The target was an ArsR family transcriptional regulator from Chloroflexota, or possibly one domain of it. The site was almost entirely helical, with hydrophobic side chains lying among acidic and basic ones.

Target sequence: METKPLEIEIGLLHERICSALGDPTRILILYMLSEKGMFVNELSEALNIPQSSVSRHLRILRERNLVATERQGTAVLYTLPDKRIIVALDLMREILSSQLRQEAKITSAIHNQNSSEKKE

The starting binder was a nanobody of 115 residues: EVQLVESGGGLVQAGESLRLSCAASGSTRVLYRMGWYRQPPGKQREGVAAIYLGIVITYAESVKGRFAISKANAKNTVYLQMNSLRPEDTAVYYCKVSKGDDEYWGQGTQVTVSS

Folding the sequences together gives this model.
């Protein structure tokens, strides 16, 4: 009978947040909305993808409450209701940045070794 | 804890070009937005151009085709190339960068376009 609260929480985290972040276009949309609310046509122009594709991504984000909507006349303004998603994404980008720096150190060490061989 | 240094402003004639630069220093590893705003005399500050994640570029309608924003890959420096300048482009130009929940502004650089 007793459902483990942590198991339920992790399932919801995966379903609502992690799965939404598994697409580069949706990550870009979240970053763009962090500055100001935007309309579908503005996102479509900036991302250089069809409005129908942007609308599909926005629906996915909205269904998971990662973006919100405000009616402005006949148009719908999309907004970012919780900027903590950006903080989380930035932390993940810091992890990636650290990995890339380590790879660059390894590449430089290999290059210096090859240069020594050439000079001899 | 980001410091911004803007440069490249000045006085020019209509039709001429200027290139602004904004160098970010300090805790800059994961800046996600770098861009430019301007404040014309007696008017509200308005957005001009921005780069998100070094990939997505946005422009204000009034500057499309005349201004170009770019970022140096190895540096946290953003540039605004301003071509075919008009007197209405006269403003203080501000650099703005974003990191997480935080936004950082430069002190501004004056651009004056005389007819």
């Amino acid at each position: 009978m007793e459902t483990k609260p942590l198991e339920i929480e992790i399932g919801l985290l995966h379903e609502r947040i992690c799965s939404a972040l598994g697409d580069p276009t949706r990550i870009l949309i979240l970053y763009m909305l962090s500055e100001k609310g935007m309309f579908v046509n503005e996102l479509s122009e900036a991302l250089n993808i069809p409005q129908s594709s942007v609308s599909r991504h926005l629906r996915i984000l909205r269904e998971r409450n990662l973006v919100a909507t405000e009616r402005q006349g006949t148009a719908v303004l999309y907004t970012l209701p919780d900027k903590r998603i950006i903080v989380a994404l930035d932390l993940m980008r810091e992890i990636l940045s650290s990995q890339l720096r380590q790879e660059a150190k390894i590449t430089s060490a290999i290059h210096n070794q090859n240069s020594s061989e050439k000079k001899e | 804890e980001v410091q911004l240094v803007e440069s490249g402003g000045g006085l020019v004639q209509a039709g001429e070009s200027l290139r602004l630069s904004c160098a970010a220093s300090g805790s800059t590893r994961v800046l996600y937005r770098m861009g430019w705003y301007r404040q014309p005399p007696g008017k509200q500050r308005e957005g001009v151009a921005a780069i998100y994640l070094g990939i997505v570029i946005t422009y204000a309608e009034s500057v499309k085709g005349r201004f170009a924003i770019s970022k140096a890959n190895a540096k946290n420096t953003v540039y605004l190339q301003m071509n075919s300048l008009r007197p209405e482009d006269t403003a203080v130009y501000y650099c703005k960068v974003s990191k997480g929940d935080d936004e950082y502004w430069g002190q501004g650089t004056q651009v004056t376009v005389s007819s």

Residues are numbered sequentially along each chain, without an antibody numbering scheme. All structures and outcomes here came from computational prediction, and none was measured experimentally.

In the starting model, the nanobody's CDR1 lay against target Y31, S34, I86, R93 and E94, while CDR2 covered L28, Y31, M32 and A46, and CDR3 reached K83, V87 and D90. Nanobody R33, Y37 and K96 converged on target E35. Salt bridges also joined nanobody R29 to target E94 and framework K64 to target E45. This design was the first running best.

The first candidate was Y52F in CDR2, where the tyrosine rested against target Y31 and M32. The swap was predicted to be neutral and was not kept. The variant could not be placed reliably on the target, so its contacts were unknown, but the ranking suggested that the hydroxyl mattered little.

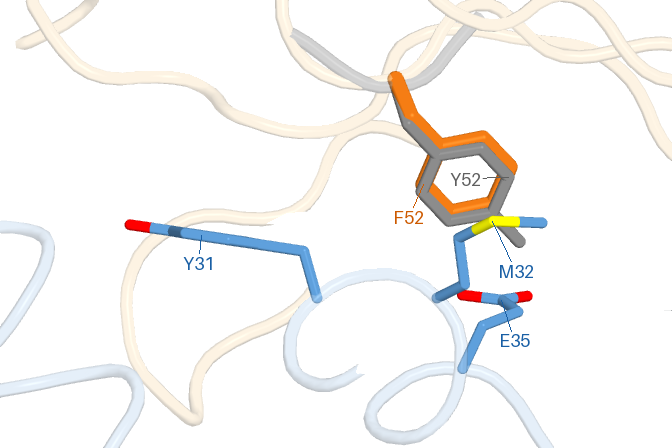
Y52F beside target Y31, M32 and E35, with the old side chain in gray, the new one in orange and target residues in blue. The close-ups each come from a single predicted structure, whose polar contacts are dashed; the discussion ignores those that don't recur across predictions.

Next came R33Y in CDR1, replacing an arginine that lay against target E35 and formed a salt bridge with it. This candidate ranked worse, and its binding geometry was uncertain. Tyrosine cannot supply a positive charge, which may have mattered in the starting design.

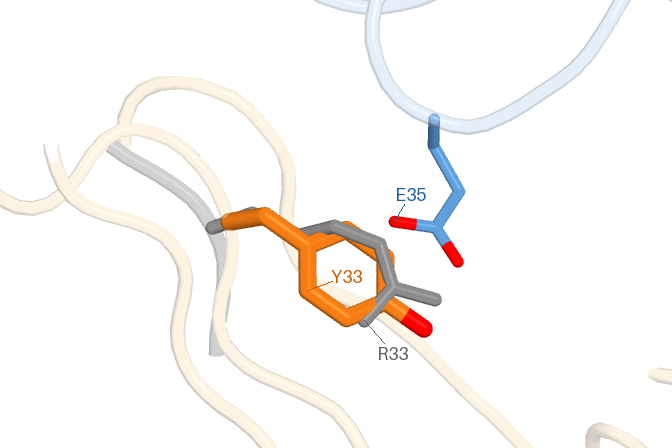
R33Y, laid onto the earlier design's pose, with target E35.

L53P changed a CDR2 leucine that touched target Y31 and R93. The calculation disfavored it and gave no dependable placement. Proline has less reach than leucine and restricts the backbone, so it could have removed contact or distorted the loop.

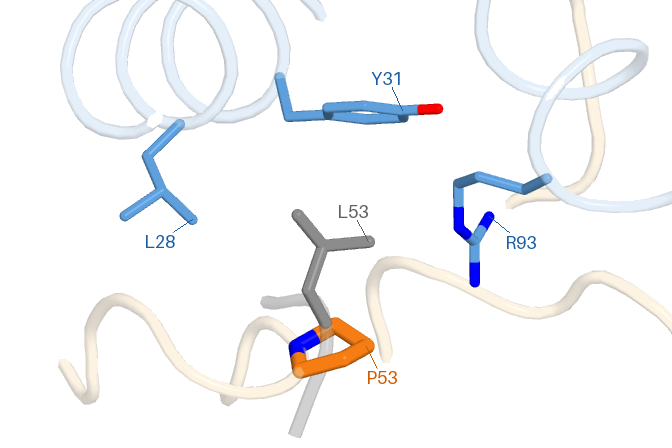
L53P, laid onto the earlier design's pose, near target L28, Y31 and R93.

R33I put a branched hydrocarbon in place of the arginine paired with target E35. It was predicted to be deleterious, again without a trustworthy model of the complex. Isoleucine offers a carboxylate neither charge nor a hydrogen bond, a plausible cost at this stage.

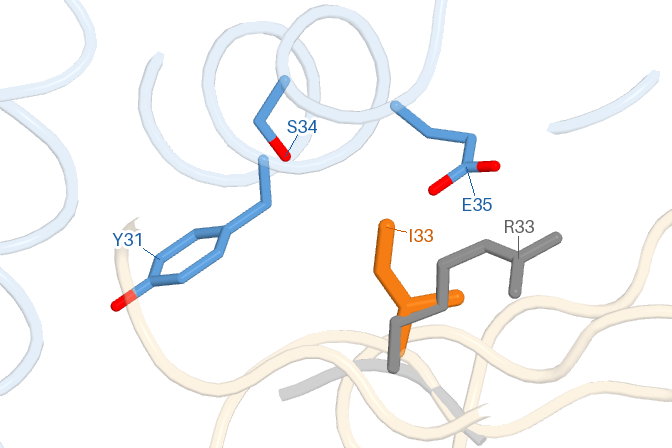
R33I, laid onto the earlier design's pose, near target Y31, S34 and E35.

In CDR3, G100Y added a side chain to a residue whose only contact was a backbone hydrogen bond to target D90. The candidate ranked far better and became the running best. The tyrosine kept that bond and laid its ring against target V87, D90 and L91. The likely gain came from covering hydrophobic helix surface that glycine had left unused.

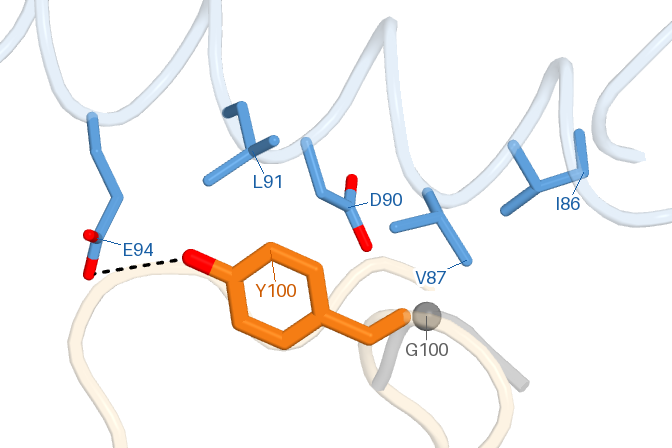
G100Y with target I86, V87, D90, L91 and E94.

On that background, Y52R exchanged the CDR2 ring next to target Y31 and M32 for a long, charged side chain. It was strongly disfavored, and the model could not settle on how it bound. Given that phenylalanine had been tolerated, the position probably needed an aromatic or at least nonpolar face for these two neighbors.

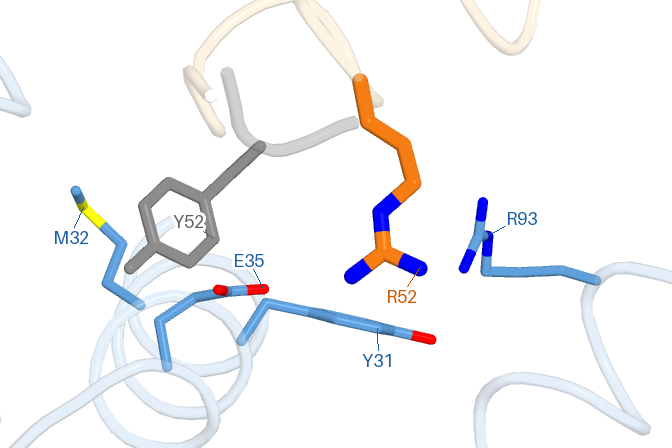
Y52R near target Y31, M32, E35 and R93.

Y100H put a smaller, more polar ring where the tyrosine covered target V87, D90 and L91. It ranked worse than the running best. Histidine held on to D90 and made a hydrogen bond to target E94, but no longer reached V87 or L91, and nanobody R29 lost its salt bridge to E94. The new polar contact apparently did not repay those losses.

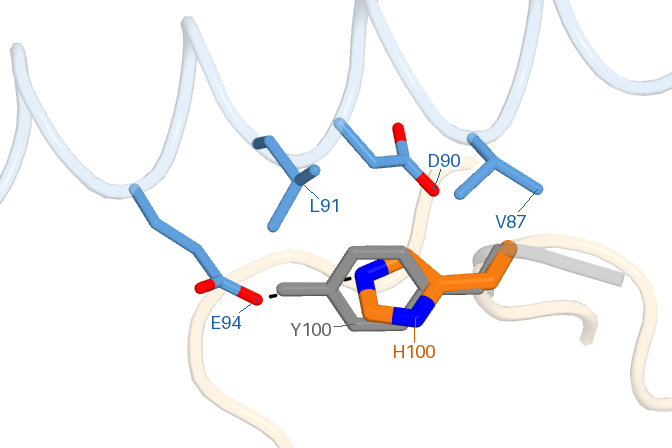
Y100H with target V87, D90, L91 and E94.

V56A trimmed a CDR2 valine that, in the running best, contacted target L28, M32, A46 and L47. The swap was predicted to be beneficial and was carried forward with Y100. Alanine itself touched only M32, but nanobody I55 now met target L28, and nanobody I57 formed a main-chain hydrogen bond with the backbone of target A46. A smaller residue seemed to let the loop settle, so that its neighbors gained more than it gave up.

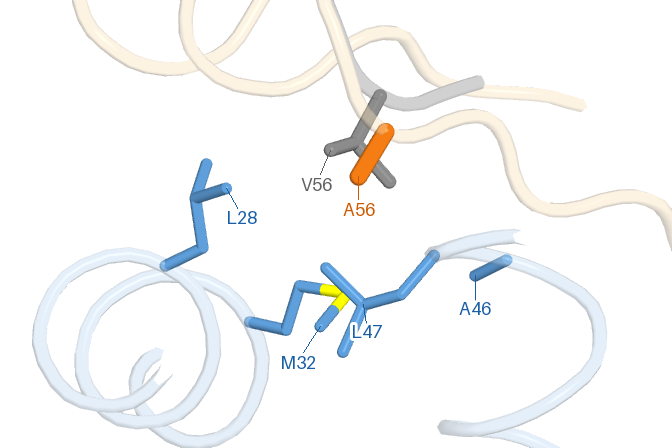
V56A with target L28, M32, A46 and L47.

D101L replaced a CDR3 aspartate whose only contact by then was target V87. The calculation favored it, and it joined Y100 and A56 in the running best. Leucine lay against target K83, I86 and V87, and nanobody Y100 gained a hydrogen bond to the backbone of target D90. Nanobody Y32 also came against D90 while giving up its hydrogen bond to target S34. A hydrocarbon probably suited I86, V87 and the aliphatic stem of K83 better than a carboxylate, which is costly to strip of water.

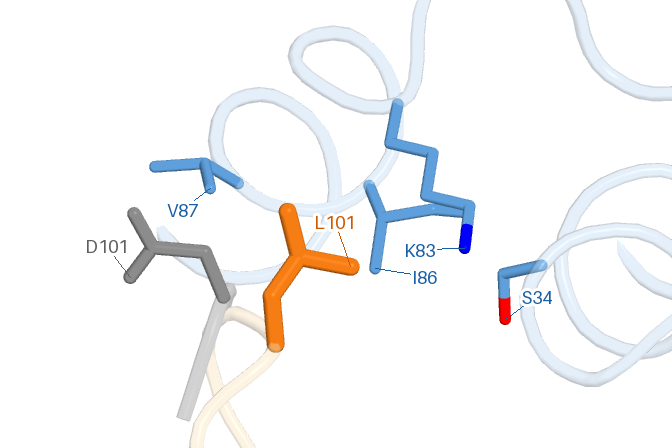
D101L with target S34, K83, I86 and V87.

V30I lengthened a CDR1 valine that sat against target R93 and E94 and hydrogen-bonded to R93 through its backbone. The candidate ranked about the same, so valine stayed. Isoleucine preserved these contacts and also reached target D90, while nanobody Y100 lost its bond to the D90 backbone. The gain and the loss may simply have cancelled.

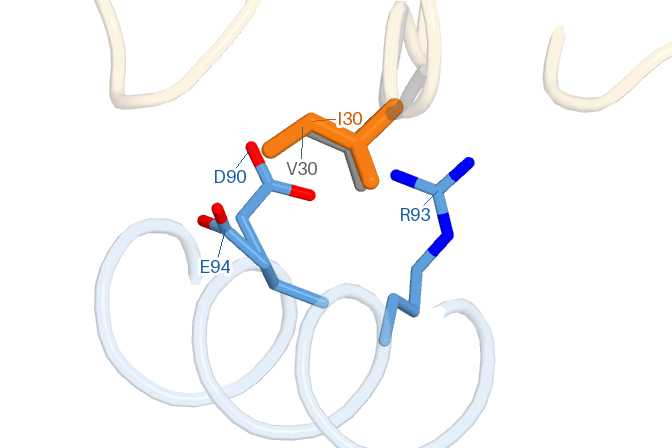
V30I with target D90, R93 and E94.

R33Y was then tried on the current running best, where the arginine still formed its salt bridge with target E35. This time it was predicted to be neutral, and it was not adopted. Tyrosine lay against E35 without the charge pair, and nanobody Y52 also came into contact with that glutamate. Perhaps the improved contacts elsewhere had made the design less dependent on this salt bridge. The same swap could evidently rank differently in different backgrounds.

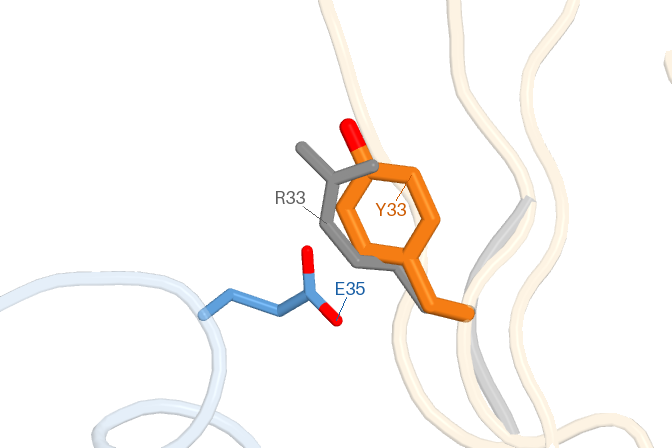
R33Y beside target E35.

A56I enlarged the CDR2 alanine that touched only target M32. It ranked far worse. Isoleucine reached target A46 and L47 as well as M32, but nanobody I55 came away from target L28. In CDR1, L31 lost its backbone bond to target R93, and Y32 left target D90 for S34. With alanine preferred to valine and isoleucine strongly disfavored, the likeliest reading was that branched bulk here displaced the nanobody, whatever contacts it made locally.

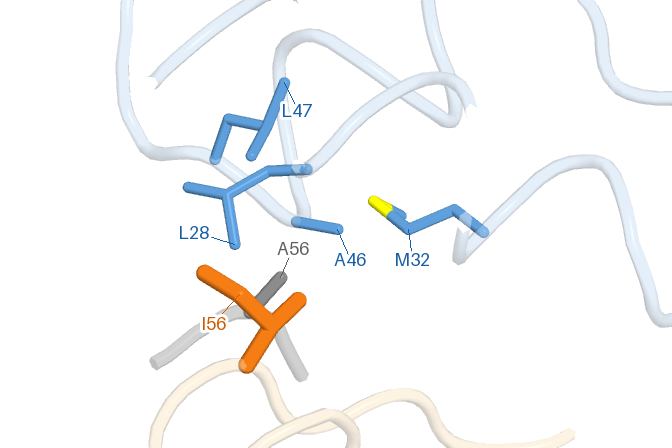
A56I with target L28, M32, A46 and L47.

Y100G removed the CDR3 ring, which by now covered target V87, D90 and L91 and made hydrogen bonds to D90 and E94. The reversion was predicted to be deleterious. Glycine retained only its backbone bond to D90, nanobody L101 lost touch with target I86, and nanobody Y32 shifted from D90 back to S34. The tyrosine thus appeared to support its neighbors as well as making contacts of its own.

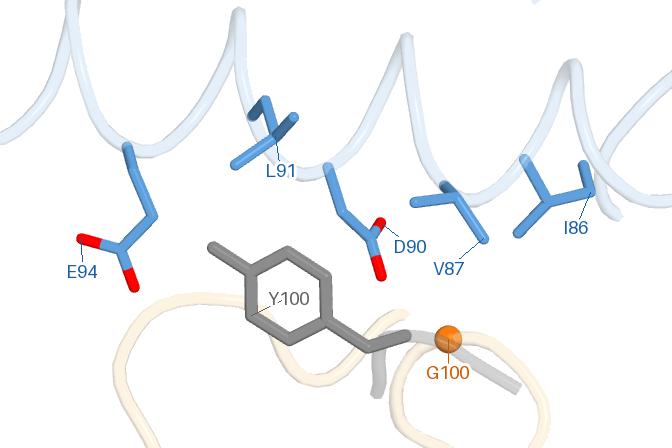
Y100G with target I86, V87, D90, L91 and E94.

V30R introduced a positive charge at the CDR1 valine lying against target R93 and E94. The calculation strongly disfavored this candidate. Arginine kept the valine's contacts and added a salt bridge to E94, yet nanobody L31 lost its backbone bond to R93, Y32 lost contact with target D90, and Y100 lost its bond to the D90 backbone. Since isoleucine had been tolerated, the trouble was probably arginine's greater length, or its charge so close to R93.

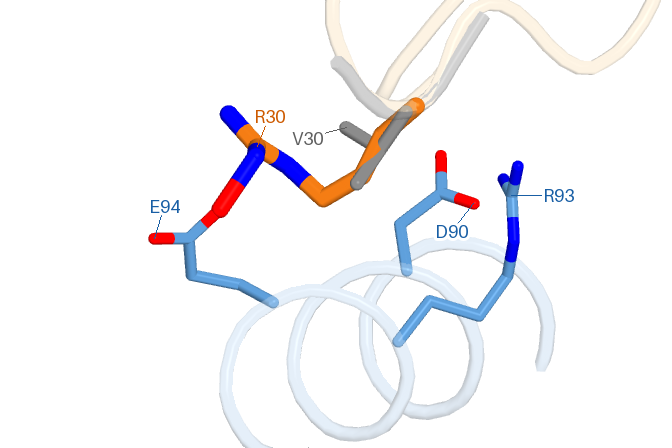
V30R with target D90, R93 and E94.

I57V shortened a CDR2 residue whose contact was a hydrogen bond between its backbone and that of target A46. The ranking was essentially unchanged, and isoleucine was retained. Valine made the same bond, as one would expect for an interaction that used only main-chain atoms.

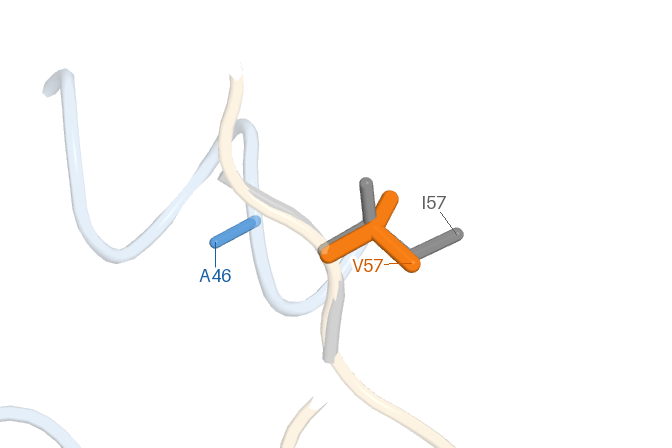
I57V beside target A46.

Y100K placed a flexible, charged chain where the CDR3 tyrosine lay over target V87, D90 and L91 and hydrogen-bonded to D90 and E94. It ranked worse. Lysine kept the backbone bond to D90, touched D90 and L91, and formed a salt bridge with E94. However, it missed V87, and nanobody R29 lost its own bridge to E94. As with histidine, the new partner for E94 seemed to displace an existing one while covering less of the helix.

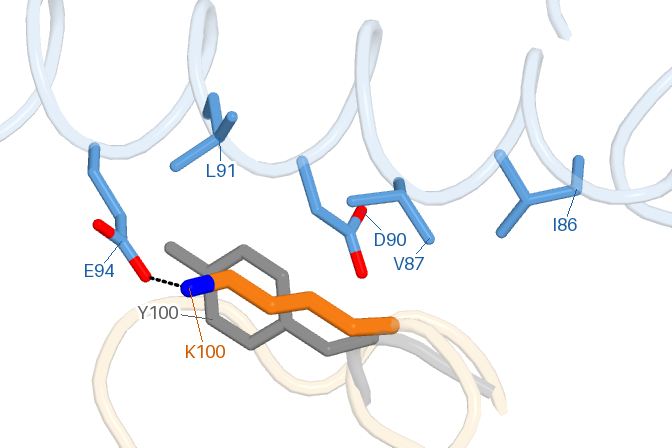
Y100K with target I86, V87, D90, L91 and E94.

The overall best design was therefore V56A+G100Y+D101L, which ranked far better than the start and had a confidently predicted interface.

Final sequence: EVQLVESGGGLVQAGESLRLSCAASGSTRVLYRMGWYRQPPGKQREGVAAIYLGIAITYAESVKGRFAISKANAKNTVYLQMNSLRPEDTAVYYCKVSKYLDEYWGQGTQVTVSS

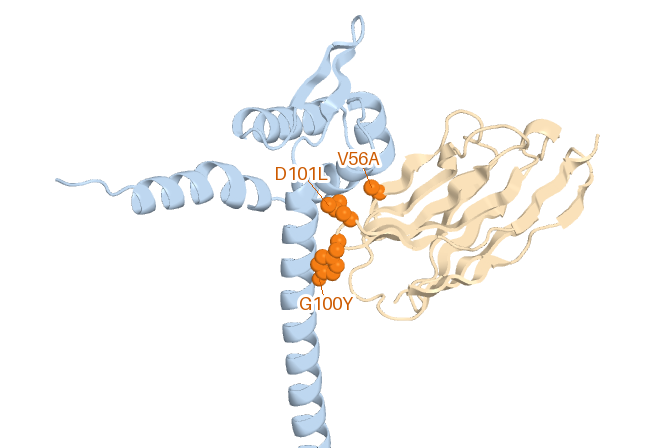
The whole final complex, with the target in pale blue, the nanobody in pale orange and the side chains that differ from the start as orange spheres.

Taken together, the predictions favored covering the target's hydrophobic helix surface with CDR3. Nanobody position 100 did best with tyrosine, which spanned target V87, D90 and L91, and position 101 preferred leucine to aspartate against target K83, I86 and V87. In CDR2, they favored an aromatic ring at 52 against target Y31 and M32, leucine over proline at 53, and a small residue at 56, which went with I55 reaching target L28 and the backbone of 57 bonding to target A46. Isoleucine and valine served equally at 57.

In CDR1, the calculation favored a modest aliphatic residue at 30, with the backbones of 30 and 31 bonded to target R93. Arginine at 33 remained the safer partner for target E35, alongside Y37 and K96, although tyrosine was tolerated in the improved design. The swaps to avoid were branched bulk at 56, arginine at 30 or 52, isoleucine at 33 (tried only in the starting design), and glycine, histidine or lysine at 100. New polar partners for target E94, which nanobody R29 already engaged, were disfavored when they came at the expense of existing contacts.